# Shaping a nanobody against an actinomycete ester cyclase

The target is an ester cyclase from Actinomycetes, possibly one domain of a larger protein. Its site spans a helix bearing both hydrophobic and acidic side chains, a neighbouring strand, nearby loops and residues close to the C-terminus.

Target sequence: MNLLEQKYERWNSRDFEGAAACYTEDGTHHDQTLGLTWTPKEFAEFTKLMFDVIPELRFEIVHSFQTDSYVAGELVMYGRFENDIGDVKATGKPLKVHVATFGEIRDGKIHRMTDYYNKLELTGEA

The binder is a 114-residue nanobody with three binding loops, CDR1 to CDR3.

Starting sequence: QVQLVETGGGLVQPGGSLRLSCTASGFTFSKYHMTWYRQAPGKQRELVAVIMSDGDYKNYTDSVRGRFTISRDNTKNMVYLQMNSLKPEDTAVYYCNVFLYGSWGQGTQVTVSS

Predicted starting complex, target first:
Amino acid sequence: MNLLEQKYERWNSRDFEGAAACYTEDGTHHDQTLGLTWTPKEFAEFTKLMFDVIPELRFEIVHSFQTDSYVAGELVMYGRFENDIGDVKATGKPLKVHVATFGEIRDGKIHRMTDYYNKLELTGEA
Amino acid sequence: QVQLVETGGGLVQPGGSLRLSCTASGFTFSKYHMTWYRQAPGKQRELVAVIMSDGDYKNYTDSVRGRFTISRDNTKNMVYLQMNSLKPEDTAVYYCNVFLYGSWGQGTQVTVSS
């Protein structure tokens, strides 16, 4: 099982600490679409709130590839907007976000992971 | 009903400073990550900064890092953006929002011009 598969297996089972442990201690997660950089722990904390809005959120790996120095993959993020925020009602709209992800490996762990996706798919507008 | 009201914009010279405020109501503010976005003429709306619900973690896009500071006051349901060392490229309408979900306010215009 490559590093991408290990990370998302743990993430999908809600083991966010285990997913973060797939990174080096000084590793980073980059959301290229939003222009943000996170430590793996910071990203894990941030995603907990996402489940209040999208409780069925999960990733599926369509393809993945790993060398000694790199891991890459094509993912789909699935979910459904099911929870209200105040009086803004949940749409029930399905969420399907195609993600390209690319990681640099150091010492057998992810040192730098970068995600690319269409932000309109993330907002449910696509 | 969720409401987000941005204030504090204006005209400022390059190198100047502004402090933007966002008053939020209609939801449990302290449970949500908050964001500032901006939209320059002819460009897509882009994220500027994010702050976690408890205020412990903040993040910025590279274009504003080191110049802008996001903060929040969960007792007042307020989000702030302190903008220092302003550049003409920072000219935009600035919006606050709930991360990933919510409605847009009218925004507040920031114009940086000599």

All structures and binding effects here are computed estimates, which only experiments could confirm. Numbering runs sequentially along each chain and follows no antibody scheme. Residues belong to the binder unless marked as the target's. Each variant is built on, and compared with, the parent sequence, meaning the best design so far.

## CDR3 beside a target loop

Does Tyr101→Gly in CDR3 reduce binding to the target? No, predicted binding increases greatly. Tyr101 rests against target Ile85 and Val88, whereas glycine only grazes that valine, and Gln1 loses its backbone hydrogen bond to target Asp87. These losses do not explain the gain, though glycine may let the loop adopt a less strained shape. This variant becomes the parent sequence.

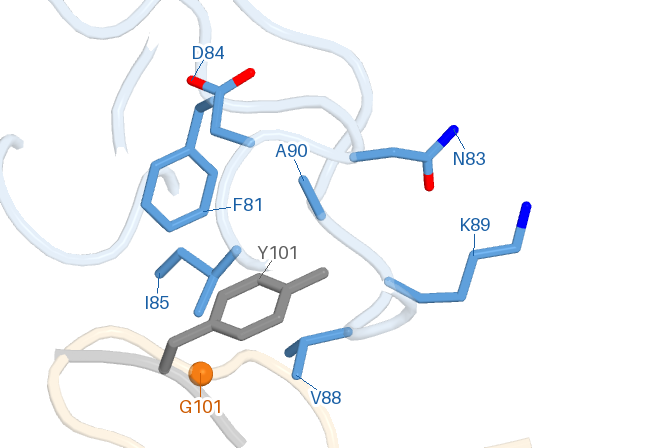
Tyr101→Gly near target Ile85 and Val88, with the old side chain gray, the new one orange and target residues blue, as in every close-up. Throughout, dashed lines are the polar contacts of just the one model drawn; the text goes by what most predictions agree on, which may be fewer bonds.

## The loops around the target helix

Would ordering Ser53→Pro in CDR2 give me a better binder? No, it is predicted to give a far worse one. Ser53 only brushes target Leu49, and with proline the binder cannot be placed reliably. Proline restricts the backbone, which may not suit the loop in this parent sequence.

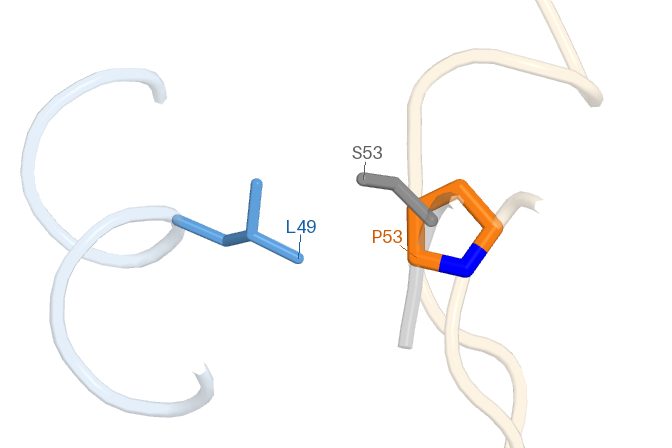
Ser53→Pro beside target Leu49.

Do His33→Met, Met52→Ser and Ser53→Pro together strengthen the binder's hold? No, modelled binding gets much weaker. In CDR1, Met33 keeps contact with target Phe46 and Leu49 but loses target Met50 and histidine's hydrogen bond to the target Phe46 backbone. Ser52 gives up methionine's packing against target Trp38, Glu45 and Phe46. Pro53 settles against target Leu49 and other contacts rearrange, apparently without making up for these losses.

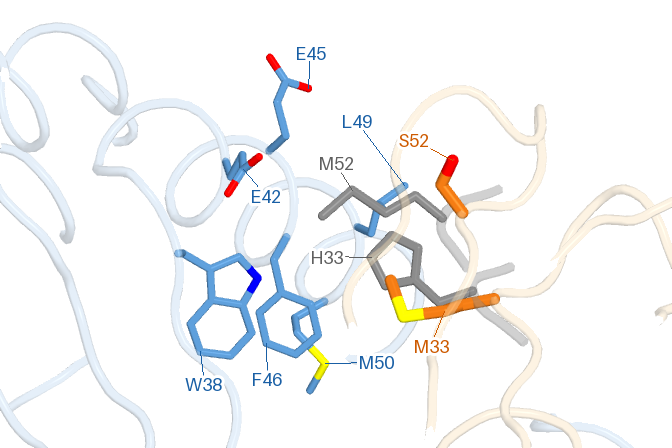
His33→Met and Met52→Ser with target Trp38, Glu45, Phe46, Leu49 and Met50.

Is His33→Met on its own bad news for binding? Yes, the prediction is much worse. Histidine hydrogen-bonds to the target backbone and lies against target Phe46, Leu49 and Met50, while methionine keeps only the packing with that phenylalanine. Arg45 also loses its backbone hydrogen bond to target Lys119. A long, flexible side chain seems to fit this spot poorly.

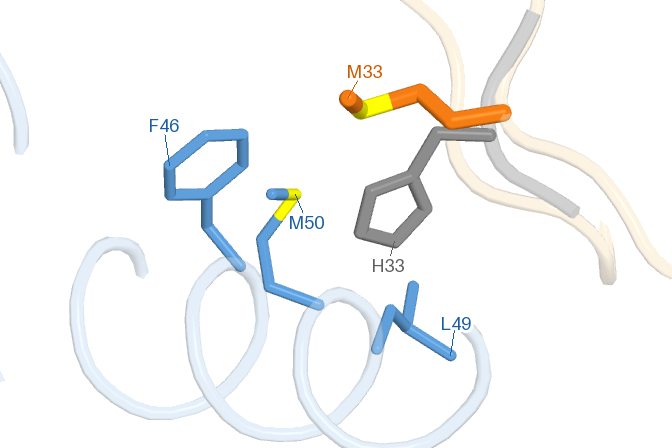
His33→Met facing target Phe46, Leu49 and Met50.

If His33→Met and Phe99→Val went into the binder, would the complex be more or less stable? Much less stable, by computation. In the parent sequence, Phe99 of CDR3 covers target Leu34, Phe46 and Met50, sharing the last two with His33. The variant has no dependable bound structure, so damage to this shared hydrophobic patch is only an inference.

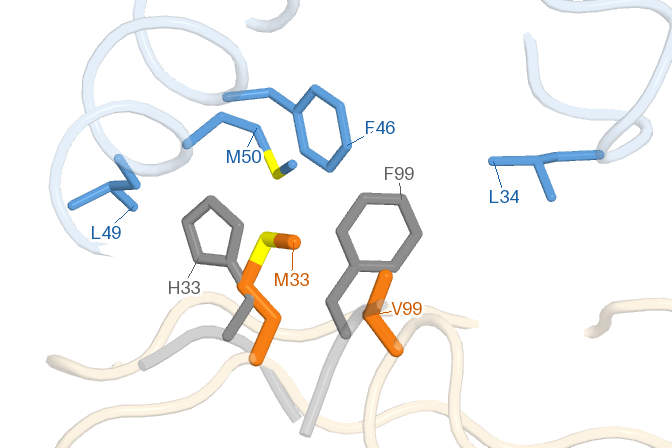
His33→Met and Phe99→Val with target Leu34, Phe46, Leu49 and Met50.

Is Met52→Ser alone affinity-enhancing, affinity-reducing or neutral? It is predicted to be strongly affinity-reducing. Met52 reaches from CDR2 to target Trp38, Glu45 and Phe46, and with serine no convincing complex emerges. The small polar side chain probably leaves the target's two aromatic rings poorly covered in this sequence.

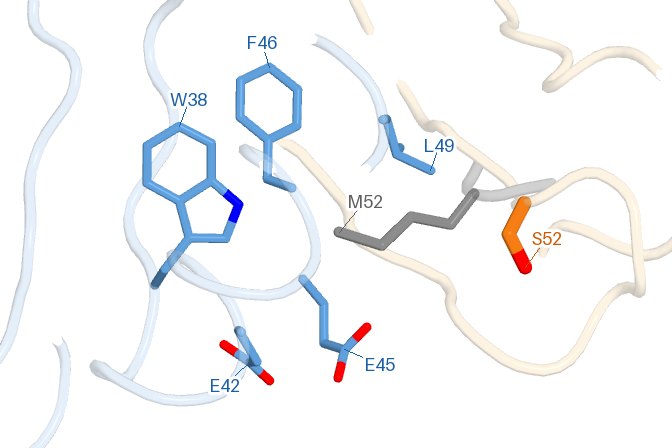
Met52→Ser near target Trp38, Glu45 and Phe46.

Do Gly102→Glu and Ser103→Thr in CDR3 reduce binding? Yes, predicted binding falls sharply. Both original residues skim target Val88, and Gly102 also lies near target Lys89. Glutamate could in principle pair with that lysine, but the variant's placement is too uncertain for contacts to explain the result.

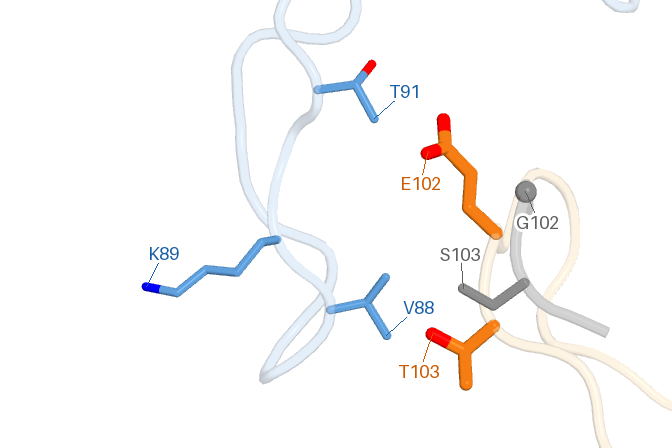
Gly102→Glu and Ser103→Thr beside target Val88, Lys89 and Thr91.

Would ordering Met52→Ser with Tyr57→Leu, both in CDR2, give me a better binder? Yes, a far better one is predicted. Tyr57 lies against target Glu42 and Glu45, while Leu57 contacts target Trp38, Glu42 and Phe46, taking over the aromatic rings that position 52 releases. Leu47 also gains target Leu34, and Val50 gains target Phe46.

Since Ser52 alone fares badly, Leu57 makes the difference, perhaps by moving into space that serine opens. Both substitutions enter the parent sequence.

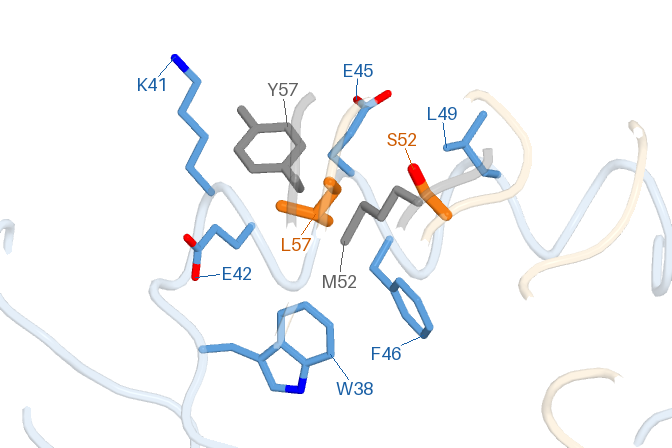
Tyr57→Leu and Met52→Ser with target Trp38, Glu42, Glu45 and Phe46.

## The acidic edge and the hydrophobic patches

Does Asp54→Ser in CDR2 strengthen the binder's hold? No, computed binding stays roughly where it was. Asp54 sits close to the like charge of target Glu45, and serine removes that pairing without making a lasting contact of its own. The repulsion presumably costs little, and the parent sequence keeps Asp54.

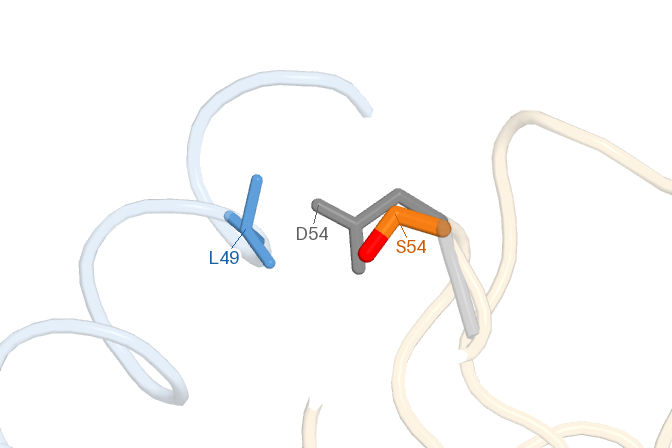
Asp54→Ser shown with target Leu49.

Is Asp54→Ser combined with Leu100→Arg bad news for binding? Yes, a large loss is predicted. Leu100 in CDR3 nestles among target Met50, Phe81 and Leu122, and arginine keeps only the last. The binder shifts, and His33 loses both its hydrogen bond and its packing with target Phe46. Because Ser54 alone is about neutral, the likely cause is arginine's charge in a hydrophobic setting.

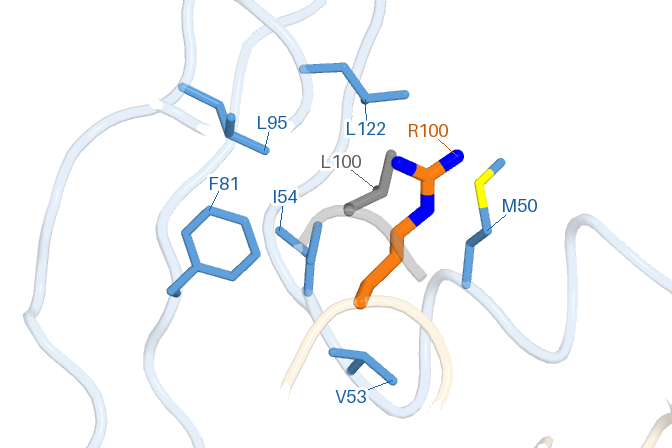
Leu100→Arg among target Met50, Phe81 and Leu122.

With Ser53→Leu and Phe99→Val, would the complex be more or less stable? It is expected to be far less stable. Leu53 meets target Leu49 more fully than serine does. Val99, however, loses target Leu34 and only just reaches target Phe46, Met50 and Ile85. Losing the broad ring plausibly outweighs the new contact, although neither substitution is tested alone.

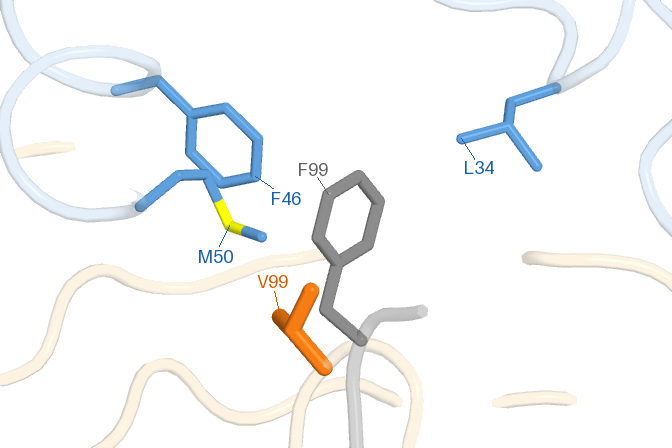
Phe99→Val opposite target Leu34, Phe46 and Met50.

How should Ser53→Gly with Leu57→Gln be categorised: enhancing, reducing or neutral? The pair strongly reduces predicted affinity. Glycine loses serine's light touch on target Leu49. Gln57 hydrogen-bonds to target Glu45 but abandons leucine's contacts with target Trp38, Glu42 and Phe46. This suggests that a polar bond, which must compete with water, is a poor trade for covering aromatic rings, though glycine may also loosen the loop.

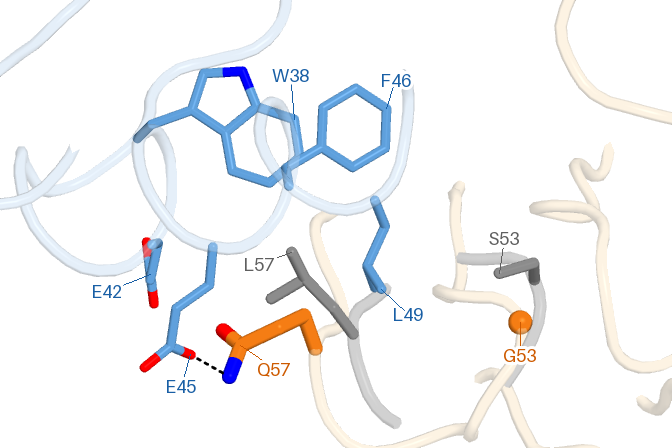
Leu57→Gln and Ser53→Gly with target Trp38, Glu42, Glu45, Phe46 and Leu49.

Does Tyr32→Arg in CDR1 reduce binding? Yes, it reduces modelled binding. Tyrosine lies against target Val53, Phe81 and Ile85. Arginine keeps the valine and isoleucine but loses the phenylalanine, and Val2 parts from target Ile85. An aromatic ring appears to suit this nonpolar cluster better than a flexible, charged chain.

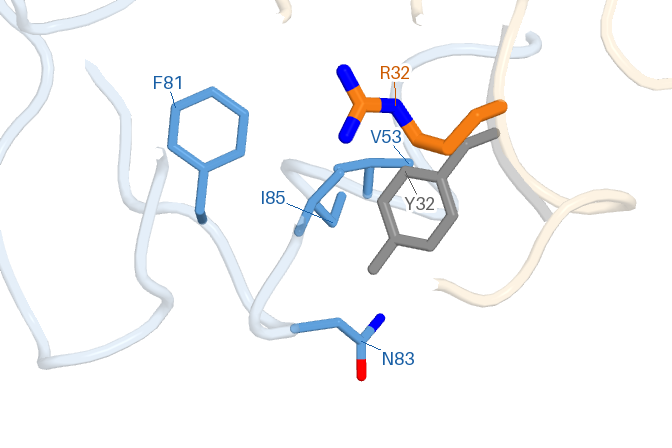
Tyr32→Arg beside target Val53, Phe81, Asn83 and Ile85.

## Across the site, from strand to C-terminus

Would ordering Asn59→Phe with Leu100→Val give me a better binder? No, a worse one is predicted. Asn59 in CDR2 touches target Leu36 and Trp38 and hydrogen-bonds to the backbone of target Thr37. Phenylalanine cannot make that bond and lies mainly against the helix as the binder shifts. Val100 trades target Met50 and Leu122 for target Val53 and a backbone hydrogen bond to target Asn83, while His33 moves from target Phe46 to target Asp52. The new contacts seem not to replace the old anchors.

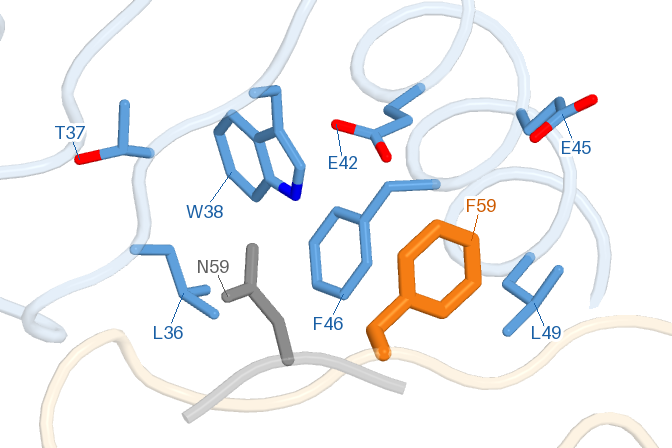
Asn59→Phe with target Leu36, Thr37, Trp38, Glu42 and Phe46.

Do His33→Ile, Ser53→Pro and Gly102→Ile strengthen the binder's hold? Yes, they strengthen predicted binding. Ile33 keeps target Phe46 and Leu49, though it loses target Met50 and the backbone hydrogen bond. Pro53 presses against target Leu49, and Ile102 reaches target Val88 and Glu125, where glycine offers little.

Added nonpolar contact may account for the gain, but no single substitution can take the credit. All three enter the parent sequence, including a proline that fares badly in earlier surroundings.

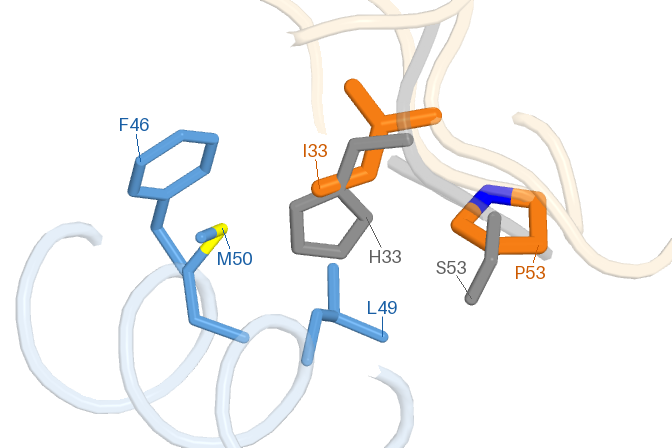
His33→Ile and Ser53→Pro facing target Phe46, Leu49 and Met50.

Are Phe27→Thr, Lys31→Gln and Leu100→Asn bad news for binding? Yes, computed binding is far weaker. In CDR1, position 27 still touches target Ile85, and position 31 has no lasting contact either way. Asn100 stays against target Leu122 and adds a hydrogen bond to its backbone, but Val50 loses target Leu36 and Ile102 loses target Val88. Replacing two hydrophobic side chains with polar ones may cost more than the bond returns.

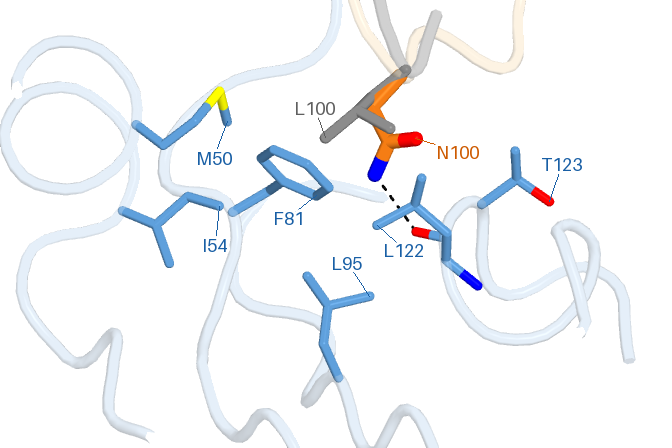
Leu100→Asn near target Met50, Phe81, Leu122 and Thr123.

If Phe99→Asn and Ser103→Thr went in, would the complex be more or less stable? Much less stable, according to the prediction. Asn99 leaves target Leu34, Phe46 and Met50 and merely brushes target Val53 and Ile85. Position 103 has no persistent contact before or after. The uncovered hydrophobic patch is the likelier cause, although Thr103 appears in two poor variants and cannot be cleared.

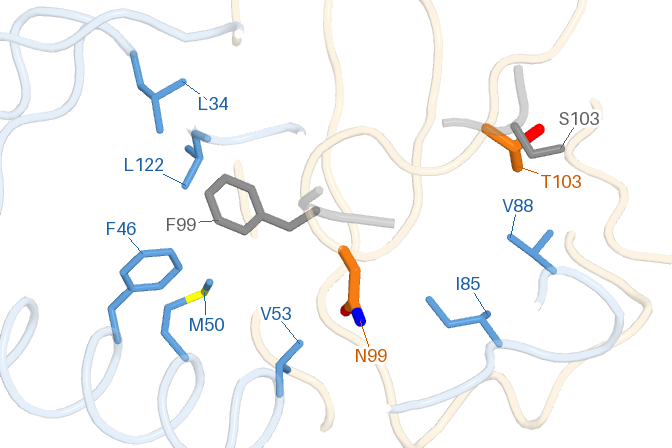
Phe99→Asn and Ser103→Thr with target Leu34, Phe46, Met50, Val53 and Ile85.

Is Phe99→Tyr with Ile102→Asn affinity-enhancing, affinity-reducing or neutral? Affinity-reducing, as modelled. Tyrosine preserves the ring's contacts with target Leu34, Phe46 and Met50, whereas Asn102 keeps only faint contact with target Val88 and Glu125. That points toward lost packing at position 102, though burying tyrosine's hydroxyl could also carry a cost.

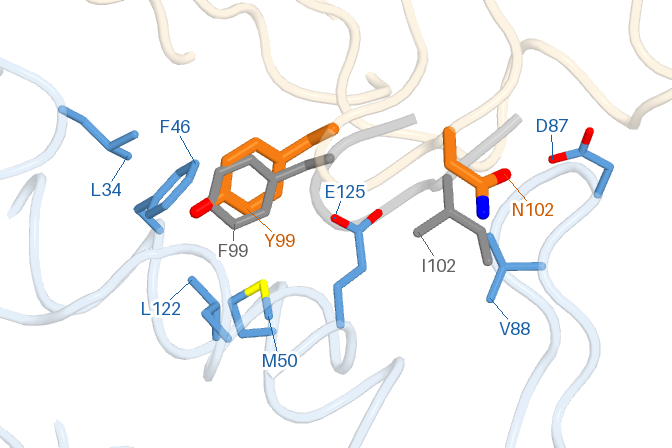
Phe99→Tyr and Ile102→Asn with target Leu34, Phe46, Met50, Val88 and Glu125.

Do Gly26→Pro, Leu57→Tyr and Leu100→Val reduce binding? Yes, predicted binding drops greatly. Position 26 in CDR1 stays off the target. Tyr57 hydrogen-bonds to target Trp38 and keeps both aromatic partners, but exchanges target Glu42 and Glu45 for target Leu49. Val100 moves from target Leu122 to target Ile54, Phe81 and Leu95. Tyr32, Val50 and Pro53 each lose a contact, suggesting a wider misfit that cannot be assigned to one substitution.

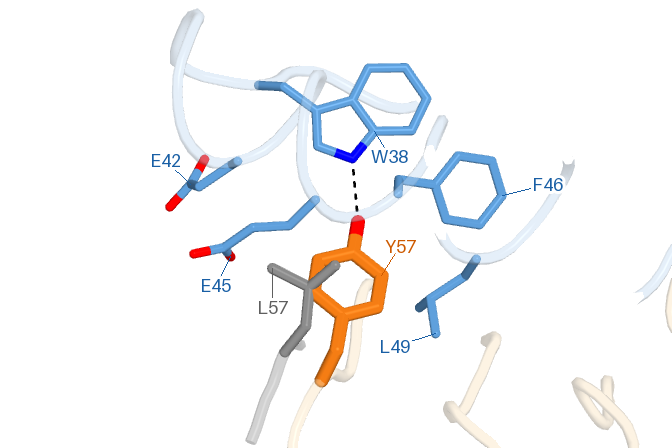
Leu57→Tyr with target Trp38, Glu42, Glu45, Phe46 and Leu49.

## The whole interface

The best design overall carries His33→Ile, Met52→Ser, Ser53→Pro, Tyr57→Leu, Tyr101→Gly and Gly102→Ile. It is predicted to bind far better than the starting sequence, and its interface is modelled with confidence.

Final sequence: QVQLVETGGGLVQPGGSLRLSCTASGFTFSKYIMTWYRQAPGKQRELVAVISPDGDLKNYTDSVRGRFTISRDNTKNMVYLQMNSLKPEDTAVYYCNVFLGISWGQGTQVTVSS

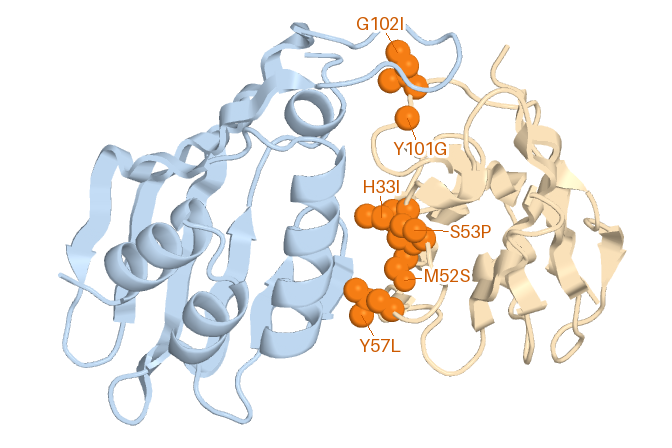
The final complex, with the target pale blue, the binder pale orange and side chains that differ from the start as orange spheres.

What does this target want from a binder? The predictions favor hydrophobic coverage centred on target Phe46. Leu57 covers it together with target Trp38, Phe99 spans it and target Leu34 and Met50, and Ile33 links it to target Leu49, where Pro53 also rests. Along the strand, they favor keeping Leu47 and Val50 against target Leu36, and the polar Asn59 bonded to the target Thr37 backbone.

Around that centre, the favored design holds target Ile85 with Phe27, Tyr32 and Val98, target Leu122 with Leu100, and target Val88 and Glu125 with Ile102. Small residues have a place too: glycine at 101, and serine at 52 when leucine occupies 57.

The predictions disfavor methionine at 33 and arginine at 32. Variants with smaller side chains at 99, glutamine at 57, replacements for Leu100, or polar residues at 102 also fare worse, though that evidence comes from combined substitutions. New hydrogen bonds do not rescue variants that give up established hydrophobic packing. Substitutions are best judged alongside their neighbours, since Ser52 and Pro53 each lower predicted binding alone yet both belong to the best design.